# Substitutions in a helical minibinder against a Flavobacteriia lipocalin family protein

A loop phenylalanine, set among acidic, polar and glycine residues, distinguishes the site studied here on a lipocalin family protein from Flavobacteriia. All structures, and all gains or losses in binding, are computational estimates rather than measurements.

Target sequence: MKSAKLKSLKRLTRILGLSVFLFLVACEEDPINVDDRTQWLGAWVCNETSGDFAPQSYTITVYEGVQLDEITITGLHNEGTSWTIDANVYNRQLQIPSQTVDGLTISGSGSINSTGEQVNMTFTFNDGTGADNVVAYWTR

Starting 77-residue minibinder: DEELEEMMKKMREFVKNNNDLEEFFKMKREFRKLYHKKLNEASQENSKEARELQEKFQQYLEEFRQLYIEIMKKQKQ

Structure prediction before any mutation:
Amino acid sequence: MKSAKLKSLKRLTRILGLSVFLFLVACEEDPINVDDRTQWLGAWVCNETSGDFAPQSYTITVYEGVQLDEITITGLHNEGTSWTIDANVYNRQLQIPSQTVDGLTISGSGSINSTGEQVNMTFTFNDGTGADNVVAYWTR
Amino acid sequence: DEELEEMMKKMREFVKNNNDLEEFFKMKREFRKLYHKKLNEASQENSKEARELQEKFQQYLEEFRQLYIEIMKKQKQ
Repeated sequence: MKSAKLKSLKRLTRILGLSVFLFLVACEEDPINVDDRTQWLGAWVCNETSGDFAPQSYTITVYEGVQLDEITITGLHNEGTSWTIDANVYNRQLQIPSQTVDGLTISGSGSINSTGEQVNMTFTFNDGTGADNVVAYWTR
Repeated sequence: DEELEEMMKKMREFVKNNNDLEEFFKMKREFRKLYHKKLNEASQENSKEARELQEKFQQYLEEFRQLYIEIMKKQKQ
């Protein structure tokens, strides 16, 4: 049962956030309220064109993350559907902050085109035996 | 594919007797190189074979994850 208190808390939090924003920063273009994730979501075919295993193609899936600028990507570098990493998106830019998941380290960056139909990216993948510098594109 | 299965067998035996994560990932990388070569050959000759190989590879990836977990359990001790 989601109570009226929960709805009231959400509204109060938004009001307080607006008030603090007005005191600290002019309310022109506030990027912290922008959710650019929608065009990234869903299944893609990832095509690696450079790297240790290129050429290779495989399916990846993008989900919403916890924060408004956060997504998760499953299966990048053909590591399977159980390997999930975090990334940040803003406008049409993608950043994979350096992270280690199940002993595998990855970082990278990319962009989505204006139609939302192609992503171009690079990433560095390291399993401890050496860096694999990958160039890839995603299509849908 | 008999060659990939034999390599997987060696990796399973390695993990039973070892917890060297770096060596595990070296073996995994060699497996992936062999897979890539076989997939490329199959893709040029028989698209059904290529799809079956891709599907089997997804099973191997899950097994790699389980072997990784096993190594991590040993290293926590």

On binder helix 2, Phe25 lies against target Gly103, Leu104 and Asp127, while Arg32 and His36 meet target Phe53. Lys28 and Arg32 form salt bridges with target Glu79, and Arg29 with target Asp127. Helix 3 runs along target residues 78–82 and 102–103. Each variant is compared with the parent sequence, the best design up to that point. All substitutions are in the binder.

## Variant 1

With Lys28 to Arg, Arg29 to Lys, Lys33 to Asp and Gln58 to Phe introduced, predicted affinity falls. The binder docks differently: Phe58, replacing a hydrogen bond to target Asn78, lies on another patch around target Tyr90. The salt bridges from positions 28 and 29 disappear, so similar charges do not guarantee the same pose when other residues also change.

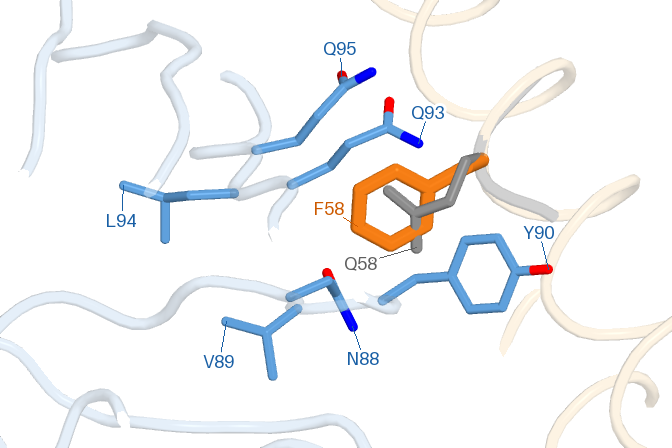
Gln58 to Phe near target Asn88, Tyr90 and Leu94, with the old binder laid onto the new pose (old side chain gray, new orange, target residues blue). These views use one predicted model apiece and draw its polar contacts as dashes; a bond that most other predictions lack is treated as absent in the text.

## Variant 2

After Phe57 to His, the modelled affinity is lower. Phe57, on helix 3, rests against target Asn78, which histidine only grazes, and binder Arg32 loses its hydrogen bond to the Asn78 backbone. The smaller, more polar ring probably supports this loop less well.

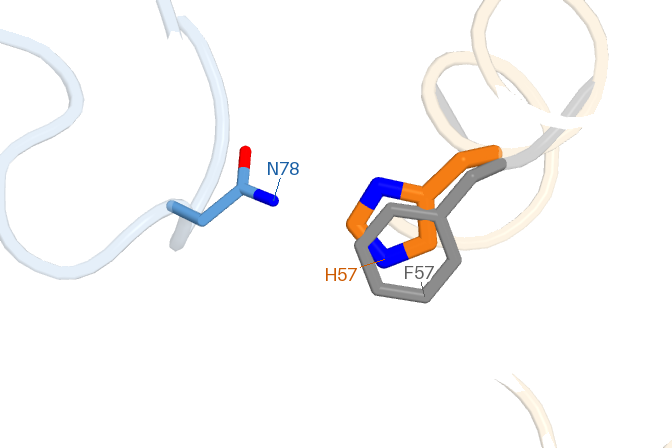
Phe57 to His beside target Asn78.

## Variant 3

Phe25 to Tyr, Gln58 to Tyr, Leu61 to Tyr and Tyr68 to Lys may render the binder far weaker than the parent sequence, by prediction. No reliable docking emerges. Both aromatic residues that met target Gly103 are altered, and a bulky ring replaces the leucine against target Glu79 and Gly80, but their effects cannot be separated.

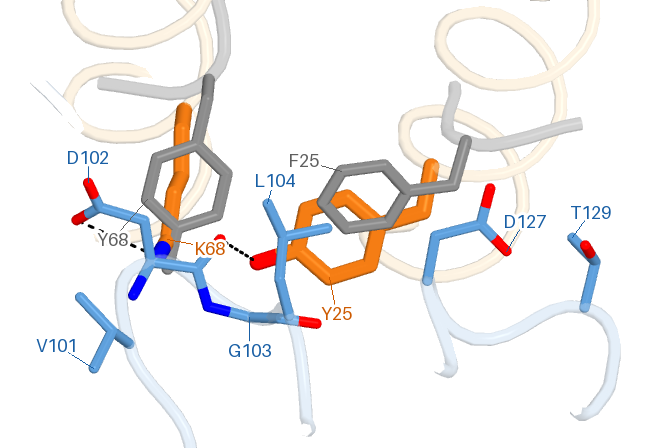
Phe25 to Tyr and Tyr68 to Lys near target Asp102, Gly103, Leu104 and Asp127.

## Variant 4

For Lys28 to Gln, Gln54 to Thr, Gln58 to Arg and Glu62 to Tyr, predicted affinity is severely compromised. The binder's placement becomes uncertain. Neutral glutamine cannot keep the salt bridge to target Glu79, and the residues that hydrogen-bonded to target Asn78 and Ser82 are also replaced. Any of these could contribute.

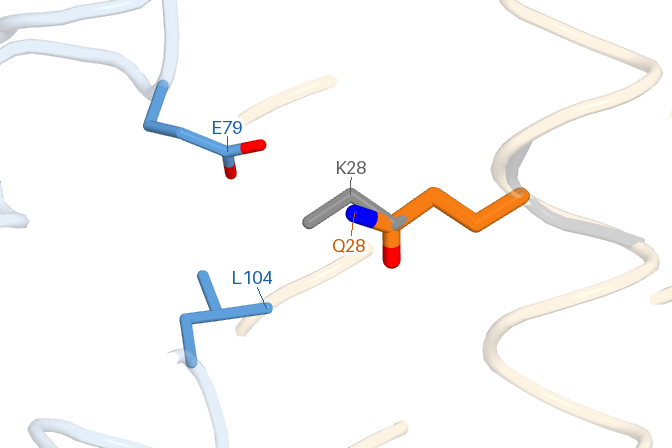
Lys28 to Gln near target Glu79 and Leu104, with the variant laid onto the earlier pose.

## Variant 5

The set Phe25 to His, Lys33 to Trp, His36 to Tyr and Phe57 to Ser greatly underperforms the parent sequence in computed binding. It yields no dependable complex. Two phenylalanines that touched the target become polar, while larger rings at 33 and 36 might crowd target Phe53 and Pro55.

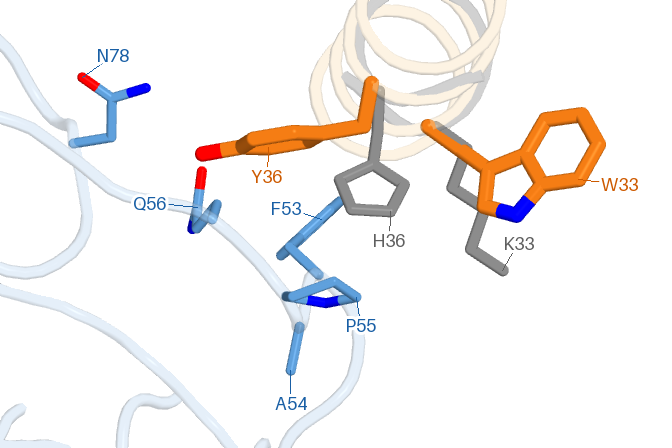
His36 to Tyr and Lys33 to Trp near target Phe53 and Pro55, with the variant laid onto the earlier pose.

## Variant 6

With Phe25 to Leu introduced, predicted affinity drops. Leucine only brushes target Gly103, Leu104 and Asp127, which the ring covered. Binder Tyr68 also loses its hold on Gly103, and binder Glu62 its hydrogen bond to target Ser82. Hydrophobicity alone seems insufficient here, and the ring may help seat helix 3.

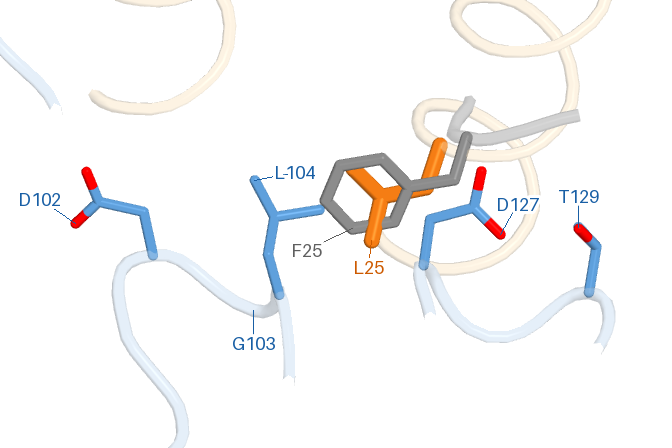
Phe25 to Leu near target Gly103, Leu104 and Asp127.

## Variant 7

After Glu22 to Ser, Phe25 to Asn, Arg32 to His and Glu62 to Thr, the expected affinity is much lower. No trustworthy binding mode is found. The ring at 25 is gone, and a short, mostly neutral histidine is unlikely to match arginine's links to target Phe53, His77, Asn78 and Glu79. No substitution is isolated.

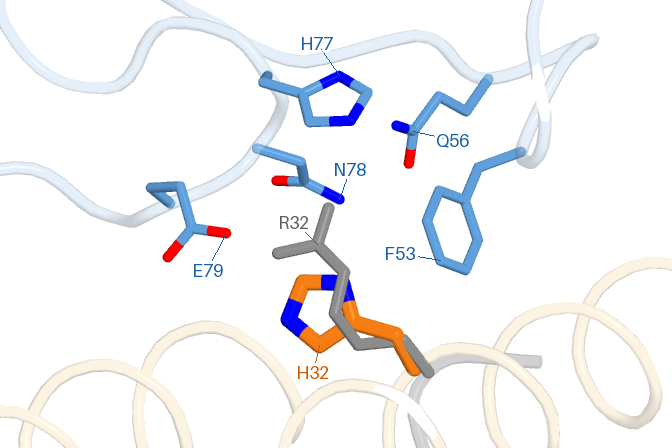
Arg32 to His near target Phe53, His77, Asn78 and Glu79.

## Variant 8

Arg32 to Tyr, Phe57 to Ile and Leu61 to Ile are predicted to leave the binder far less potent at binding the target. Its position is unresolved. All three original residues contacted the target loop carrying Asn78 and Glu79. Losing the positive charge facing Glu79 is one plausible cause.

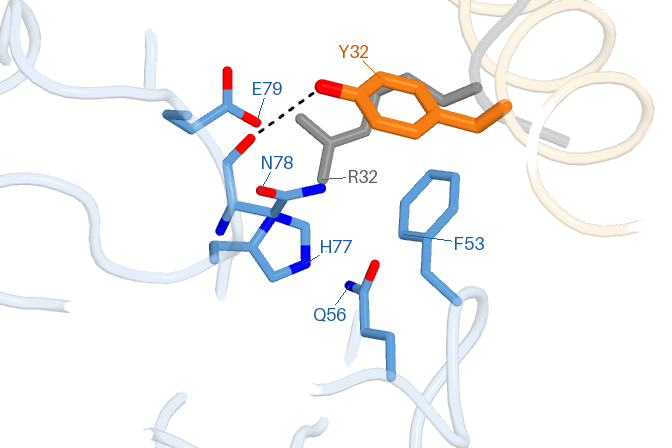
Arg32 to Tyr near target Phe53, Asn78 and Glu79.

## Variant 9

For Leu61 to Phe, modelled affinity is heavily impaired. This substitution alone leaves no credible docked arrangement. Leu61 sits on helix 3 against target Glu79 and Gly80, where a rigid ring probably has too little room.

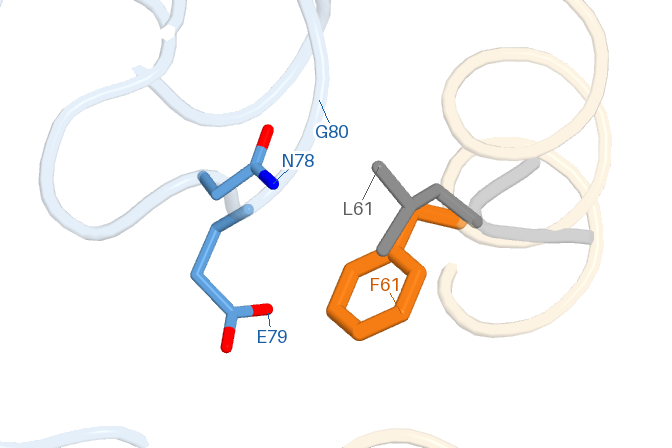
Leu61 to Phe near target Asn78, Glu79 and Gly80.

## Variant 10

The combination of Arg29 to Val, Glu62 to His and Tyr68 to Ser falls far behind the parent sequence in predicted binding. The complex cannot be modelled with confidence. Valine cannot supply the salt bridge to target Asp127 or the hydrogen bond to target Thr129, and serine lacks the ring that covered target Asp102 and Gly103. Each loss may matter.

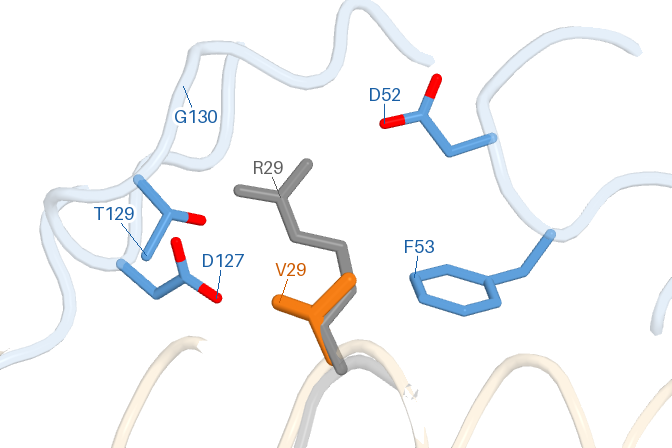
Arg29 to Val near target Asp127 and Thr129, with the variant laid onto the earlier pose.

## Variant 11

With Arg29 to Lys introduced, predicted affinity rises, and this variant becomes the parent sequence. Lysine keeps both the salt bridge to target Asp127 and the hydrogen bond to target Thr129, so the contacts do not explain the gain. The same substitution appeared in variant 1, showing how a combination can hide a useful change.

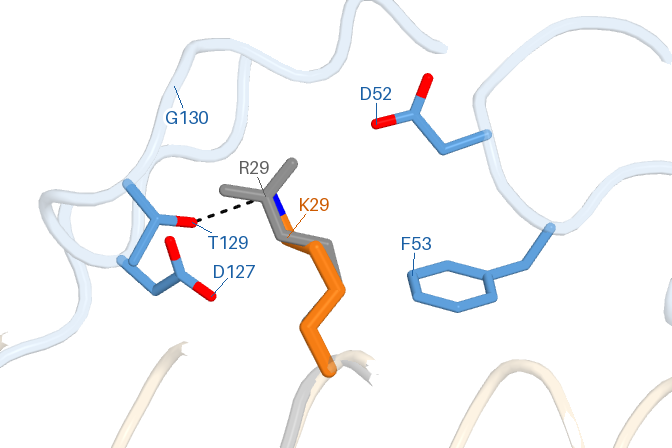
Arg29 to Lys near target Phe53, Asp127 and Thr129.

## Variant 12

After Glu22 to Ile, Arg32 to Lys and His36 to Val, the computed affinity is higher, and all three are carried forward. Ile22 settles against target Gly128, which glutamate scarcely reached. Lys32 retains contact with target Phe53, the His77 backbone and Glu79, though not Asn78. Val36 gives up histidine's backbone hydrogen bonds and rests on target Phe53 and Gln56.

Binder Lys29 and Lys33 now also lie against Phe53. This added nonpolar contact may outweigh the loss of binder Leu61's contact with target Gly80 and binder Glu62's bond to target Ser82, although no single substitution can be credited.

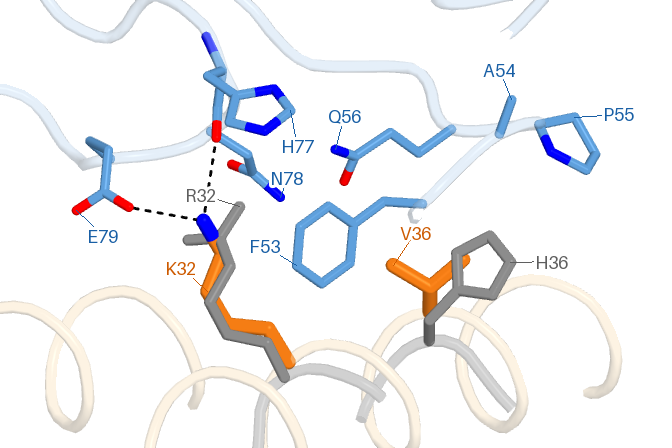
Arg32 to Lys and His36 to Val near target Phe53, Gln56, His77 and Glu79.

## Variant 13

Val15 to Ala, Leu39 to Gln, Leu61 to Ile and Phe64 to Met are predicted to make the binder more potent at binding the target, giving a new parent sequence. Only position 61 touches the target steadily, meeting Glu79 as before. Binder Phe57 and Gln58 gain contacts with target Asn78, and binder Glu62 with target Gly80, while binder Arg65 stops resting against target Ser82. Repacking within the binder may adjust helix 3. Ile61, also present in variant 8, is tolerated in this setting.

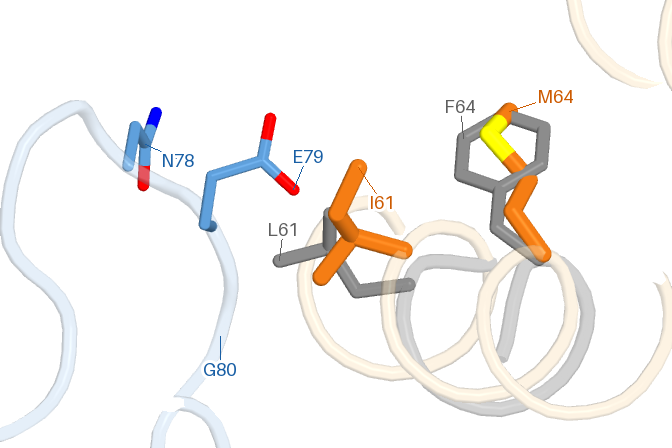
Leu61 to Ile and Phe64 to Met near target Asn78, Glu79 and Gly80.

## Variant 14

For Ile22 to Leu, Lys28 to Ala, Phe57 to Met and Glu62 to Arg, expected affinity is sharply reduced. The binder shifts, and Leu22 meets target Thr129 instead of Gly128. Gone are the salt bridge from 28 to target Glu79, the contact from 57 to target Asn78, and the hydrogen bonds from 62 to target Thr81 and Ser82. Arginine cannot accept hydrogen bonds as glutamate does, but the wider release of this loop may be responsible.

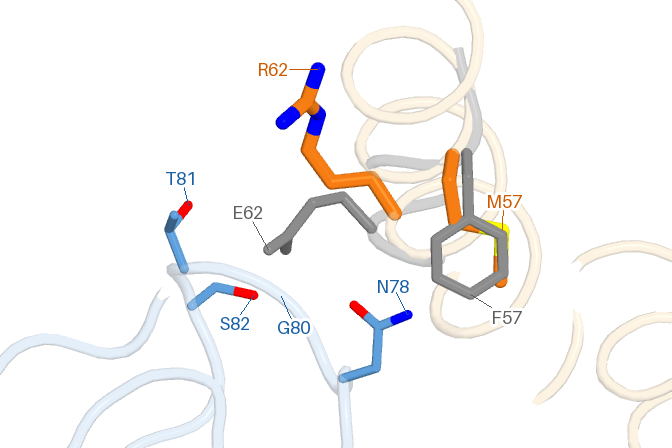
Glu62 to Arg and Phe57 to Met near target Asn78, Gly80, Thr81 and Ser82.

## Variant 15

The set Phe25 to Tyr, Val36 to Ile and Asn40 to Gly underperforms the parent sequence in predicted binding. Tyr25 keeps the ring's contacts and adds a hydrogen bond to the backbone of target Asp102, while Ile36 touches the same residues as valine. However, Gly40 loses asparagine's bond to the target Pro55 backbone, and binder Arg65 and Tyr68 lose theirs to target Ser82 and Gly103. The new bond apparently does not compensate.

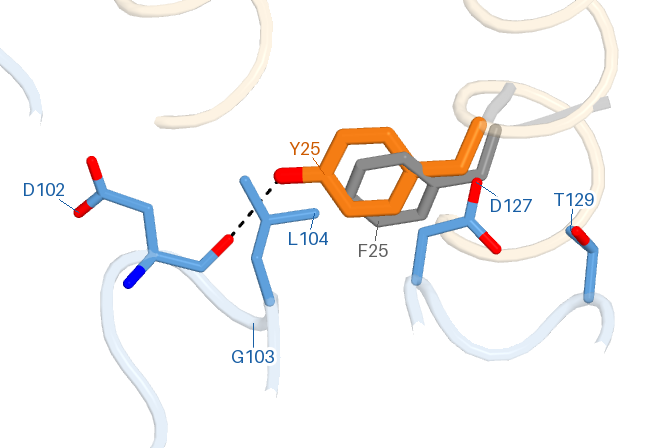
Phe25 to Tyr near target Asp102, Leu104 and Asp127.

## Variant 16

With Phe25 to Leu introduced into the current parent sequence, modelled affinity falls. Leucine touches target Thr129 instead of Leu104 and Asp127, and binder Tyr68 loses its bond to the target Gly103 backbone. This echoes variant 6 and suggests that the ring helps position Tyr68.

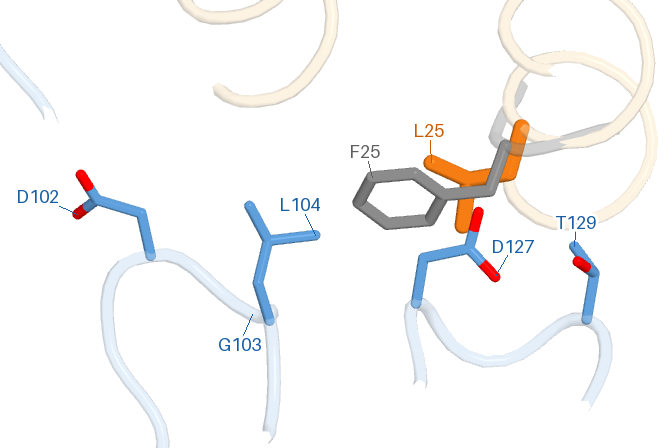
Phe25 to Leu near target Leu104, Asp127 and Thr129.

## What the predictions favor

The best design is variant 13, which includes the substitutions of variants 11 and 12. Its interface is confidently modelled, and its predicted binding is far better than the starting design's.

Final sequence: DEELEEMMKKMREFAKNNNDLIEFFKMKKEFKKLYVKKQNEASQENSKEARELQEKFQQYIEEMRQLYIEIMKKQKQ

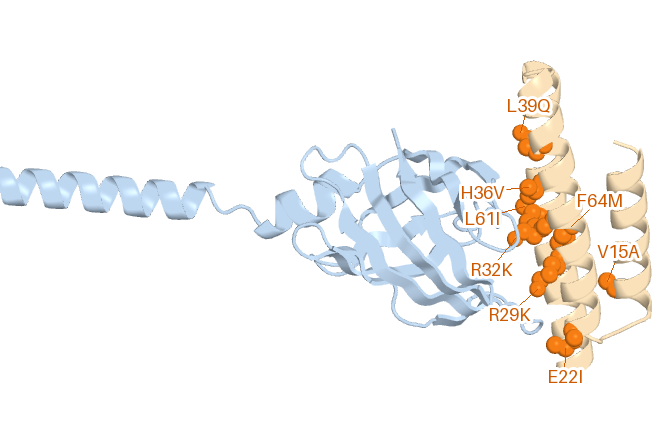
The final complex, with the target pale blue, the binder pale orange and side chains that differ from the start as orange spheres.

On helix 2, the predictions favor phenylalanine at 25, against target Leu104 and Asp127, and lysine at 29, by target Thr129. They also favor, on evidence from combined substitutions, positive charges at 28 and 32 facing target Glu79, and aliphatic residues at 22 and 36. Target Phe53 is covered by Val36 and the hydrocarbon stems of Lys29, Lys32 and Lys33.

On helix 3, they favor phenylalanine at 57 against target Asn78, and isoleucine or leucine at 61 against target Glu79. The best model also has Gln58 bonding to target Asn78, Glu62 to target Thr81 and Ser82, Arg65 to target Asp102, and Tyr68 to target Gly103, though none of these four was varied alone.

The clearest things to avoid are leucine at 25, histidine at 57 and, especially, phenylalanine at 61, each of which lowers predicted binding by itself. Removing the positive charge at 28, 29 or 32 accompanies large predicted losses, though always alongside other substitutions.